Design review of a nanobody against a Chloroflexota ferredoxin domain

Target, a (2Fe-2S) ferredoxin domain-containing protein from Chloroflexota, possibly a single domain of it: MAYRLYLCNGPHCTARGADTTRRALEQALWELGLLTAVELQLSGCQDHCDHGPNLLIYPGACRYVGVTSERAAAIVACHLRNDTPIVAWQATPDMRRGAG

Starting design, a 125-residue nanobody: QVQLVESGGGSVQAGGSLRLSCAASGRTSNIYFMAWFRQAPGKERENVAVIIFDDGRTYYAESVKGRFTISRDNAKNTVYLQMNSLKPEDTAVYYCAAKPAGGSLSADPDSIIYWGQGTQVTVSS

Here is the predicted structure of the unmutated complex.
């Protein structure tokens, strides 16, 4: 299973705790033996800044929003280990920057 | 574009200690983590320890926790694996690995991590 993860590290996501989210992702990935196997990268703005921290996962282009440290751990366990994306935590079209 | 050179391997009696070194050269300004792996004959390669470069956080396999310590020389791009209380089951070829931060294409997993040549560790009873 070759997941690629892009964690938003733009200014708005950083202000909402993206660094804490990154640490939670790393810990959860390590506990599952995935830390060196998955591709985790920091990205700039993902056009969902008002709903950060944002995590984009391939395959599937699944965009998670509001990714707290608790959600990060759950996403790793459900989406990455169990191949069960958490749809309720993913972006909706109205969440793009400037919507609403 | 990162070259890794391991050293410090050898033979030691059970209960002894060894210190492995891995020197990174090349494009080292952008390393995300360095890690140690090991592979015993007839077994799969396993991740032994990881050190995250930006904050120094470390992770260890349960089989080595409390006995092995990964560390980094902040002035050099060199990581160490201090191996204490060695057991015969620690016998393996130990490999250093480095993963760059960003700039790597995610579609090529073999190019995501750079590997050293390995250094043999043999622990006799």
């Amino acid at each position: 299973m070759a997941y690629r993860l892009y964690l938003c590290n733009g200014p708005h996501c950083t202000a909402r705790g993206a660094d804490t989210t990154r640490r939670a992702l790393e810990q959860a990935l390590w506990e599952l033996g995935l830390l060196t196997a998955v591709e985790l990268q920091l990205s700039g703005c993902q056009d969902h800044c008002d709903h950060g921290p944002n995590l984009l996962i391939y395959p599937g282009a699944c965009r998670y929003v509001g990714v707290t440290s608790e959600r990060a751990a759950a996403i790793v366990a459900c989406h990455l280990r169990n191949d069960t994306p958490i749809v309720a935590w993913q972006a909706t079209p109205d969440m793009r920057r400037g919507a609403g | 574009q990162v070259q890794l050179v391991e050293s410090g391997g050898g033979s030691v009696q059970a209960g002894g200690s060894l210190r492995l070194s891995c020197a990174a050269s090349g494009r080292t300004s952008n390393i995300y983590f360095m890690a140690w792996f090991r592979q015993a004959p007839g077994k799969e390669r396993e991740n032994v320890a990881v050190i995250i470069f930006d904050d120094g956080r470390t992770y260890y396999a349960e089989s080595v926790k409390g006995r092995f310590t990964i560390s980094r020389d902040n002035a050099k791009n060199t990581v160490y694996l201090q191996m204490n209380s060695l057991k015969p089951e620690d016998t393996a070829v130990y490999y250093c690995a480095a993963k760059p931060a960003g700039g790597s294409l995610s579609a090529d997993p073999d190019s995501i991590i750079y590997w050293g040549q390995g250094t043999q560790v043999t622990v006799s009873s």

The site spans a helical surface of the target, including Arg22, Arg23, Glu26, Gln27, Trp30, Leu35 and Thr36, and a neighbouring strand carrying Glu39 to Gln41. The binder's CDR2 faces the charged residues and Trp30, its framework meets Trp30 and Thr36, CDR1 reaches Glu26 and Thr36, and CDR3 reaches Thr36 and Glu39. Numbering is sequential along each chain and follows no antibody scheme.

All structures and outcomes here are computed predictions, untested by experiment. Each round edits the template, meaning the best design so far, and is compared with it.

The first round, S104G in CDR3, ranks level with the starting design. Serine only grazes the target's Glu39 and Gln41, and glycine is similarly marginal near Tyr6 and Gln41. The salt bridge from binder Asp55 to target Arg23 also disappears, at no evident cost. The template is unchanged.

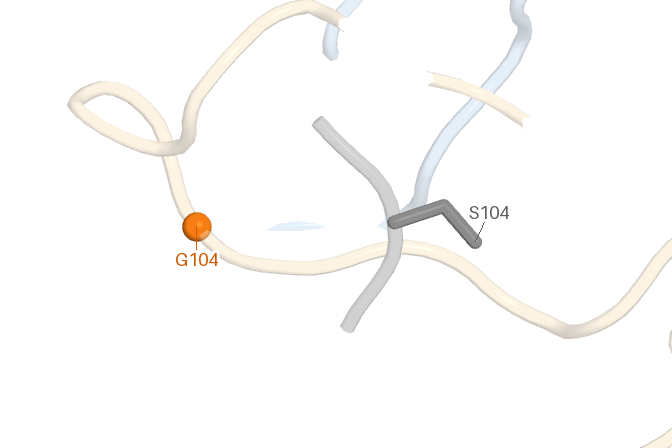
S104G, with the old binder laid onto the new pose, the old side chain gray and the new orange; target residues, blue in these close-ups, are too distant to be drawn here. Throughout, dashed lines are the polar contacts of just the one model drawn; the text counts only contacts that most of the models share.

G103Y, one position earlier, ranks far lower. Gly103 has no steady contact with the target, and the tyrosine variant cannot be placed with confidence. The ring may crowd the site or the loop may need glycine's flexibility, but the contacts do not tell us. The edit is dropped.

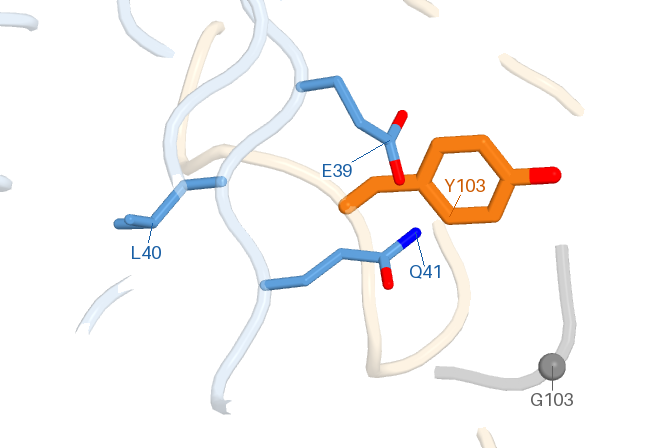
G103Y laid onto the template's pose, beside target Glu39, Leu40 and Gln41.

F33Y in CDR1 is predicted to improve binding. Both rings rest on the target's Thr36, so the contacts leave the gain unexplained. Tyrosine keeps the aromatic surface and adds a hydroxyl, which may suit a partly polar neighbourhood. This design becomes the template.

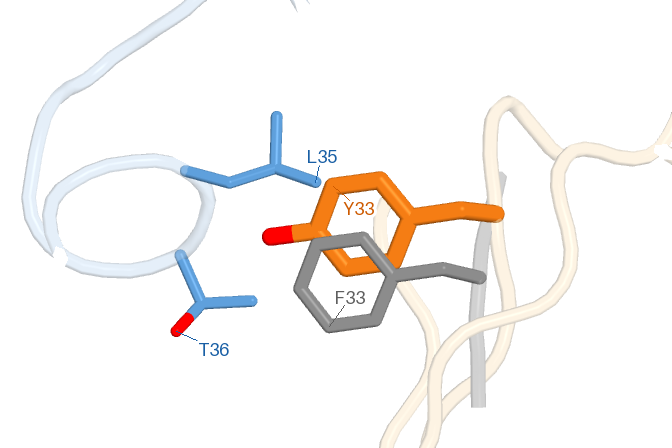
F33Y with target Leu35 and Thr36.

D110T in CDR3 scores about the same as the new template. Neither side chain engages the target steadily, which suggests the charge here matters little. A backbone hydrogen bond appears between binder Tyr60 and target Trp30, but the edit is not kept.

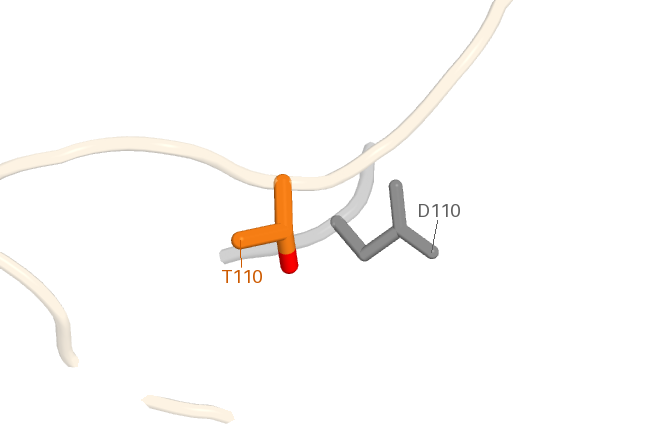
D110T, with no target residue near enough to draw.

With R57K in CDR2, the ranking holds steady. Arginine lies against the target's Arg23 and hydrogen-bonds to its backbone, despite their like charges, whereas lysine only brushes Gln27. Losing those contacts may be offset by less repulsion. Arg57 stays.

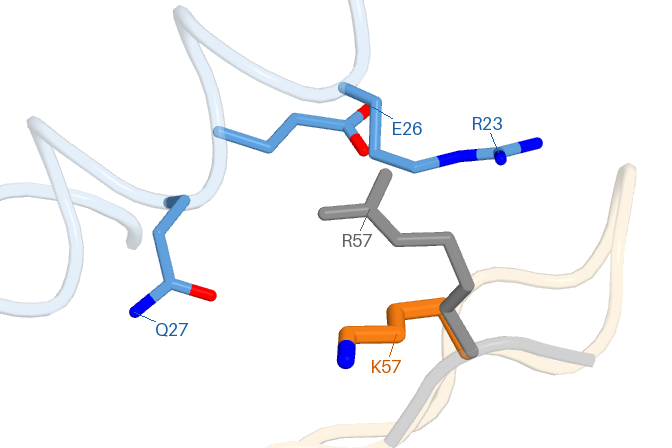
R57K with target Arg23, Glu26 and Gln27.

Y32L in CDR1 scores far below the template. Tyr32 hydrogen-bonds to the target's Glu26 and nestles against that residue, Leu40 and Leu42. With leucine, no reliable pose emerges. Leucine has neither the hydroxyl nor the broad ring, and either loss could be responsible, so tyrosine is retained.

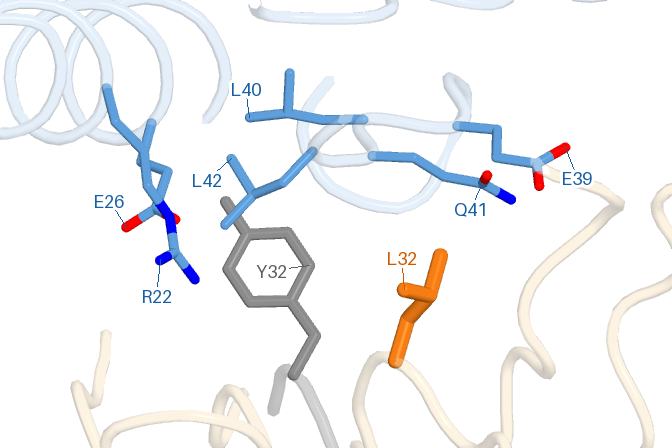
Y32L with target Arg22, Glu26 and Glu39 to Leu42.

I113S in CDR3 is predicted to impair binding severely. Ile113 makes only slight contact with the target's Thr36 in this template, yet the serine variant has no dependable placement. So light a contact hardly explains the result; the branched hydrophobic side chain may instead support the loop's shape. The edit is discarded.

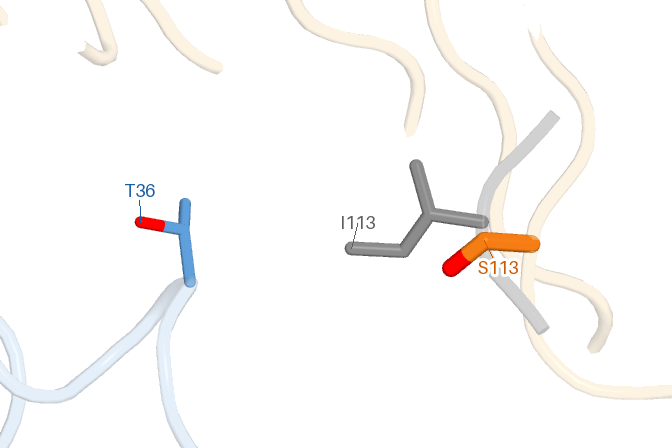
I113S beside target Thr36.

I52F in CDR2 ranks far higher. Isoleucine sits against the target's Glu26, while the larger phenylalanine covers both Glu26 and Leu35, and the pose shifts. Binder Tyr33 moves from Thr36 to Leu35, and framework Asn47 trades its hydrogen bond to Thr36 for one to the backbone of Trp30. Binder Tyr32 leaves Leu40, and Arg57 comes near the like-charged Arg22. A plausible reading is that two aromatic rings now bury the nonpolar Leu35, although the whole rearrangement may contribute. The template now carries F33Y/I52F.

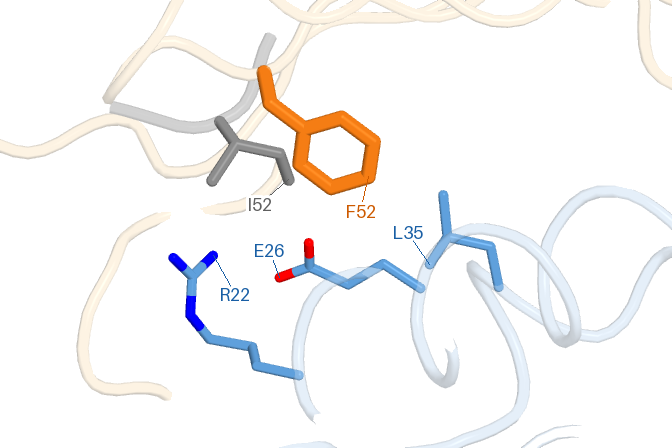
I52F with target Arg22, Glu26 and Leu35.

G103Y, tried on this template, leaves the ranking about where it was. Glycine skims the target's Glu39 and Gln41, and tyrosine skims Gln41 and Leu42. The edit that was so costly earlier is now tolerated, perhaps because the shifted pose leaves more room or is more secure. It adds nothing and is not adopted.

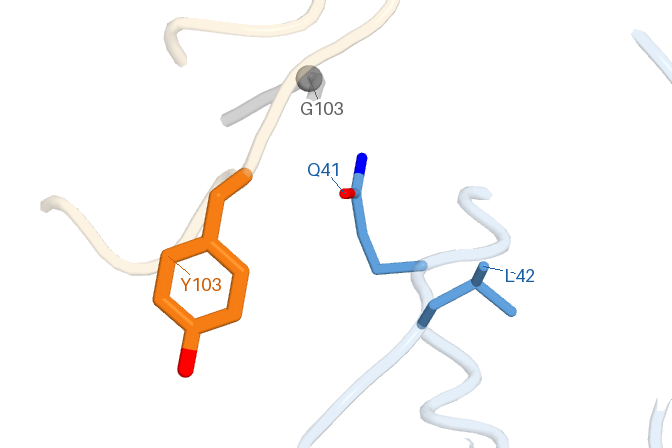
G103Y near target Gln41 and Leu42, with the old binder laid onto the new pose.

G102V in CDR3 also scores on a par with the template. Valine leans on the target's Gln41, where glycine had no steady contact. A small nonpolar contact with a polar side chain apparently offers little, and Gly102 remains.

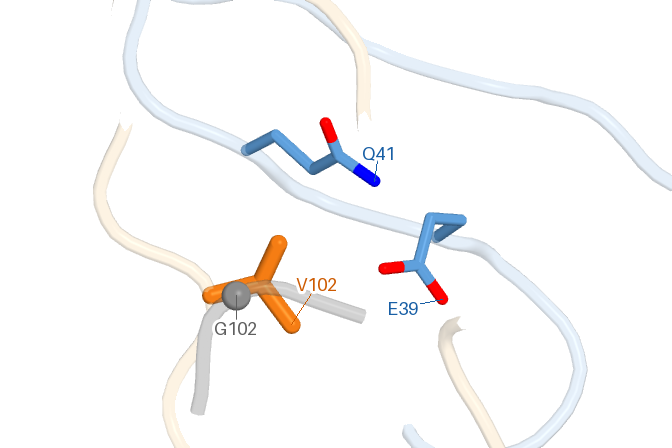
G102V with target Glu39 and Gln41.

V50T in CDR2 ranks lower. Both residues press against the target's Trp30, but threonine replaces a methyl group with a hydroxyl, probably a poorer partner for the indole ring. The hydrogen bonds from binder Asn47 and the Tyr60 backbone to Trp30 are lost too, suggesting that the whole patch loosens. Arg57 moves away from the target's Arg23, but any relief from repulsion does not compensate. Valine is kept.

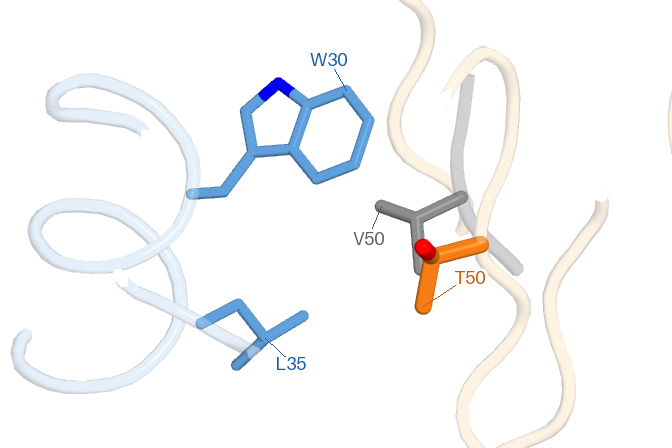
V50T with target Trp30 and Leu35.

S104G, repeated on the current template, again makes no clear difference. Faint contacts with the target's Glu39 and Gln41 give way to equally faint ones with Gln41 and Leu42. The serine side chain seems dispensable in either pose, and the template stands.

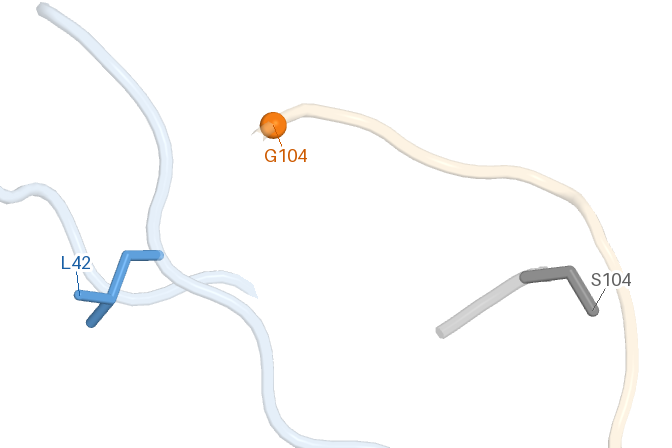
S104G near target Leu42, with the old binder laid onto the new pose.

I112K in CDR3 ranks alongside the template. Isoleucine only just reaches the target's Glu39, and lysine makes no steady contact. A positive charge placed near an acidic residue does not guarantee a salt bridge, and the edit is set aside.

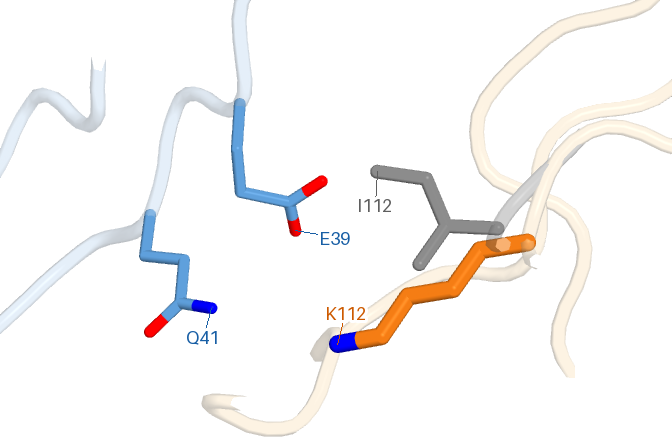
I112K with target Glu39 and Gln41.

R57Y scores far below the template. Here Arg57 forms a salt bridge with the target's Glu26 while lying close to Arg22 and against Arg23. Tyrosine keeps the contact with Arg23 and removes the repulsion, but loses the bridge, and the pose shifts. Binder Tyr32 stops packing against Glu26, and Asn47 and Tyr60 lose their hydrogen bonds to Trp30. New contacts from binder Val50 to Leu35 and from the Ser106 backbone to Tyr6 do not make up for this. Since lysine was tolerated without a bridge on the earlier template, the position may favor a flexible, positive side chain more than one exact contact. Arg57 is retained.

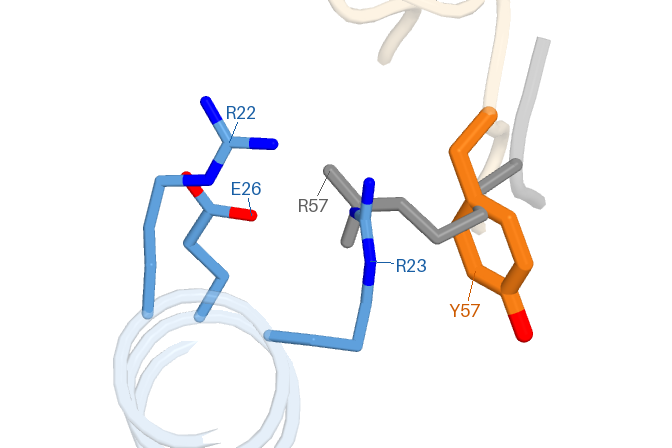
R57Y with target Arg22, Arg23 and Glu26.

K99M in CDR3 is predicted to impair binding. Lysine forms a salt bridge with the target's Glu39, whereas methionine, similar in length but uncharged, finds no steady partner. Binder Tyr33 regains contact with Thr36, but the loss of the polar link appears to outweigh that. The edit is rejected.

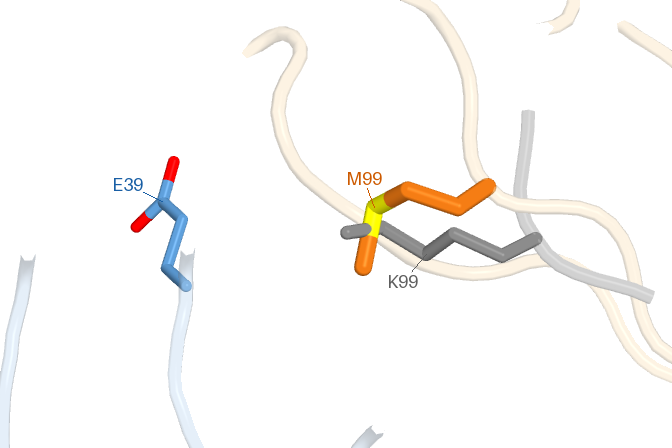
K99M beside target Glu39.

K99R ranks about equal to the template. Arginine also gives up the bridge to Glu39, but hydrogen-bonds to the backbone of the target's Thr36, and binder Trp115 comes to rest on that threonine. Taken with the methionine result, this suggests that a positive, hydrogen-bonding side chain is useful here and can serve more than one partner. Lys99 stays.

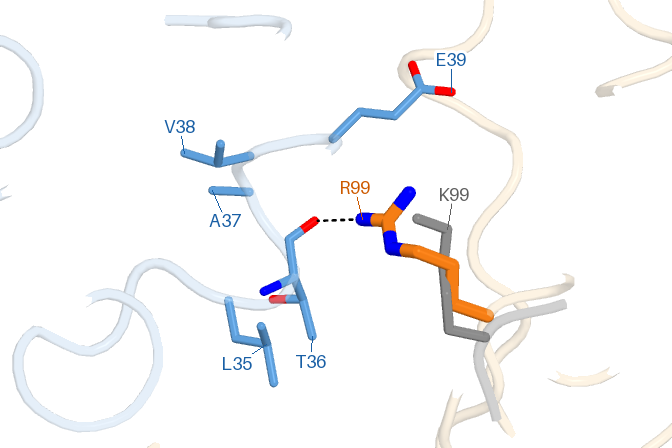
K99R with target Leu35 to Glu39.

S104Y produces no clear change in rank. Tyrosine reaches the target's Ser43, in place of serine's light contacts with Glu39 and Gln41. With glycine, serine and tyrosine all faring alike, this position seems peripheral, and the edit is not taken up.

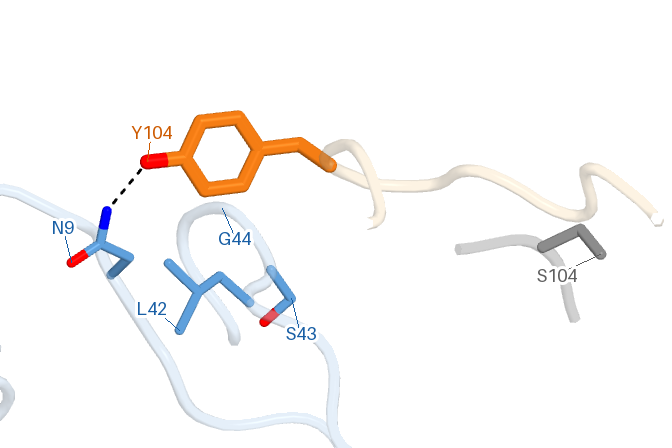
S104Y with target Asn9, Leu42, Ser43 and Gly44, the old binder laid onto the new pose.

The best design overall carries F33Y/I52F. It ranks far above the starting design, and its interface is predicted with confidence.

Final design: QVQLVESGGGSVQAGGSLRLSCAASGRTSNIYYMAWFRQAPGKERENVAVIFFDDGRTYYAESVKGRFTISRDNAKNTVYLQMNSLKPEDTAVYYCAAKPAGGSLSADPDSIIYWGQGTQVTVSS

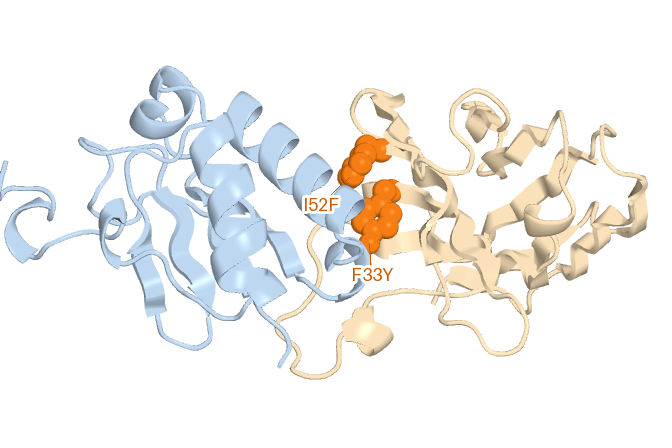
The final complex, with the target pale blue, the binder pale orange and the side chains that differ from the start as orange spheres.

The predictions favor a binder that covers the target's Trp30 and Leu35 with nonpolar and aromatic side chains. Phe52 and Tyr33 meet Leu35, with Tyr33 also hydrogen-bonding to its backbone. Val50 and Tyr59 lie against Trp30, supported by hydrogen bonds from Asn47 and the Tyr60 backbone. Around this patch, the predictions favor tyrosine at binder position 32 and a positive residue at 57, both facing Glu26, a positive residue at 99 near Glu39 and Thr36, and hydrophobic Ile113 by Thr36. The final model also pairs binder Asp54 and Asp55 with Arg22 and Arg23, and sets Phe37 on Thr36 and Leu105 on Arg4 and Tyr6, though no edit tests these positions.

The changes to avoid are a polar residue at binder position 50 or 113, leucine at 32, and uncharged replacements such as tyrosine at 57 or methionine at 99. Edits at 102 to 104, 110 and 112 bring no predicted gain, and bulk at 103 is tolerated on one template but very costly on another, so it needs checking whenever the template changes.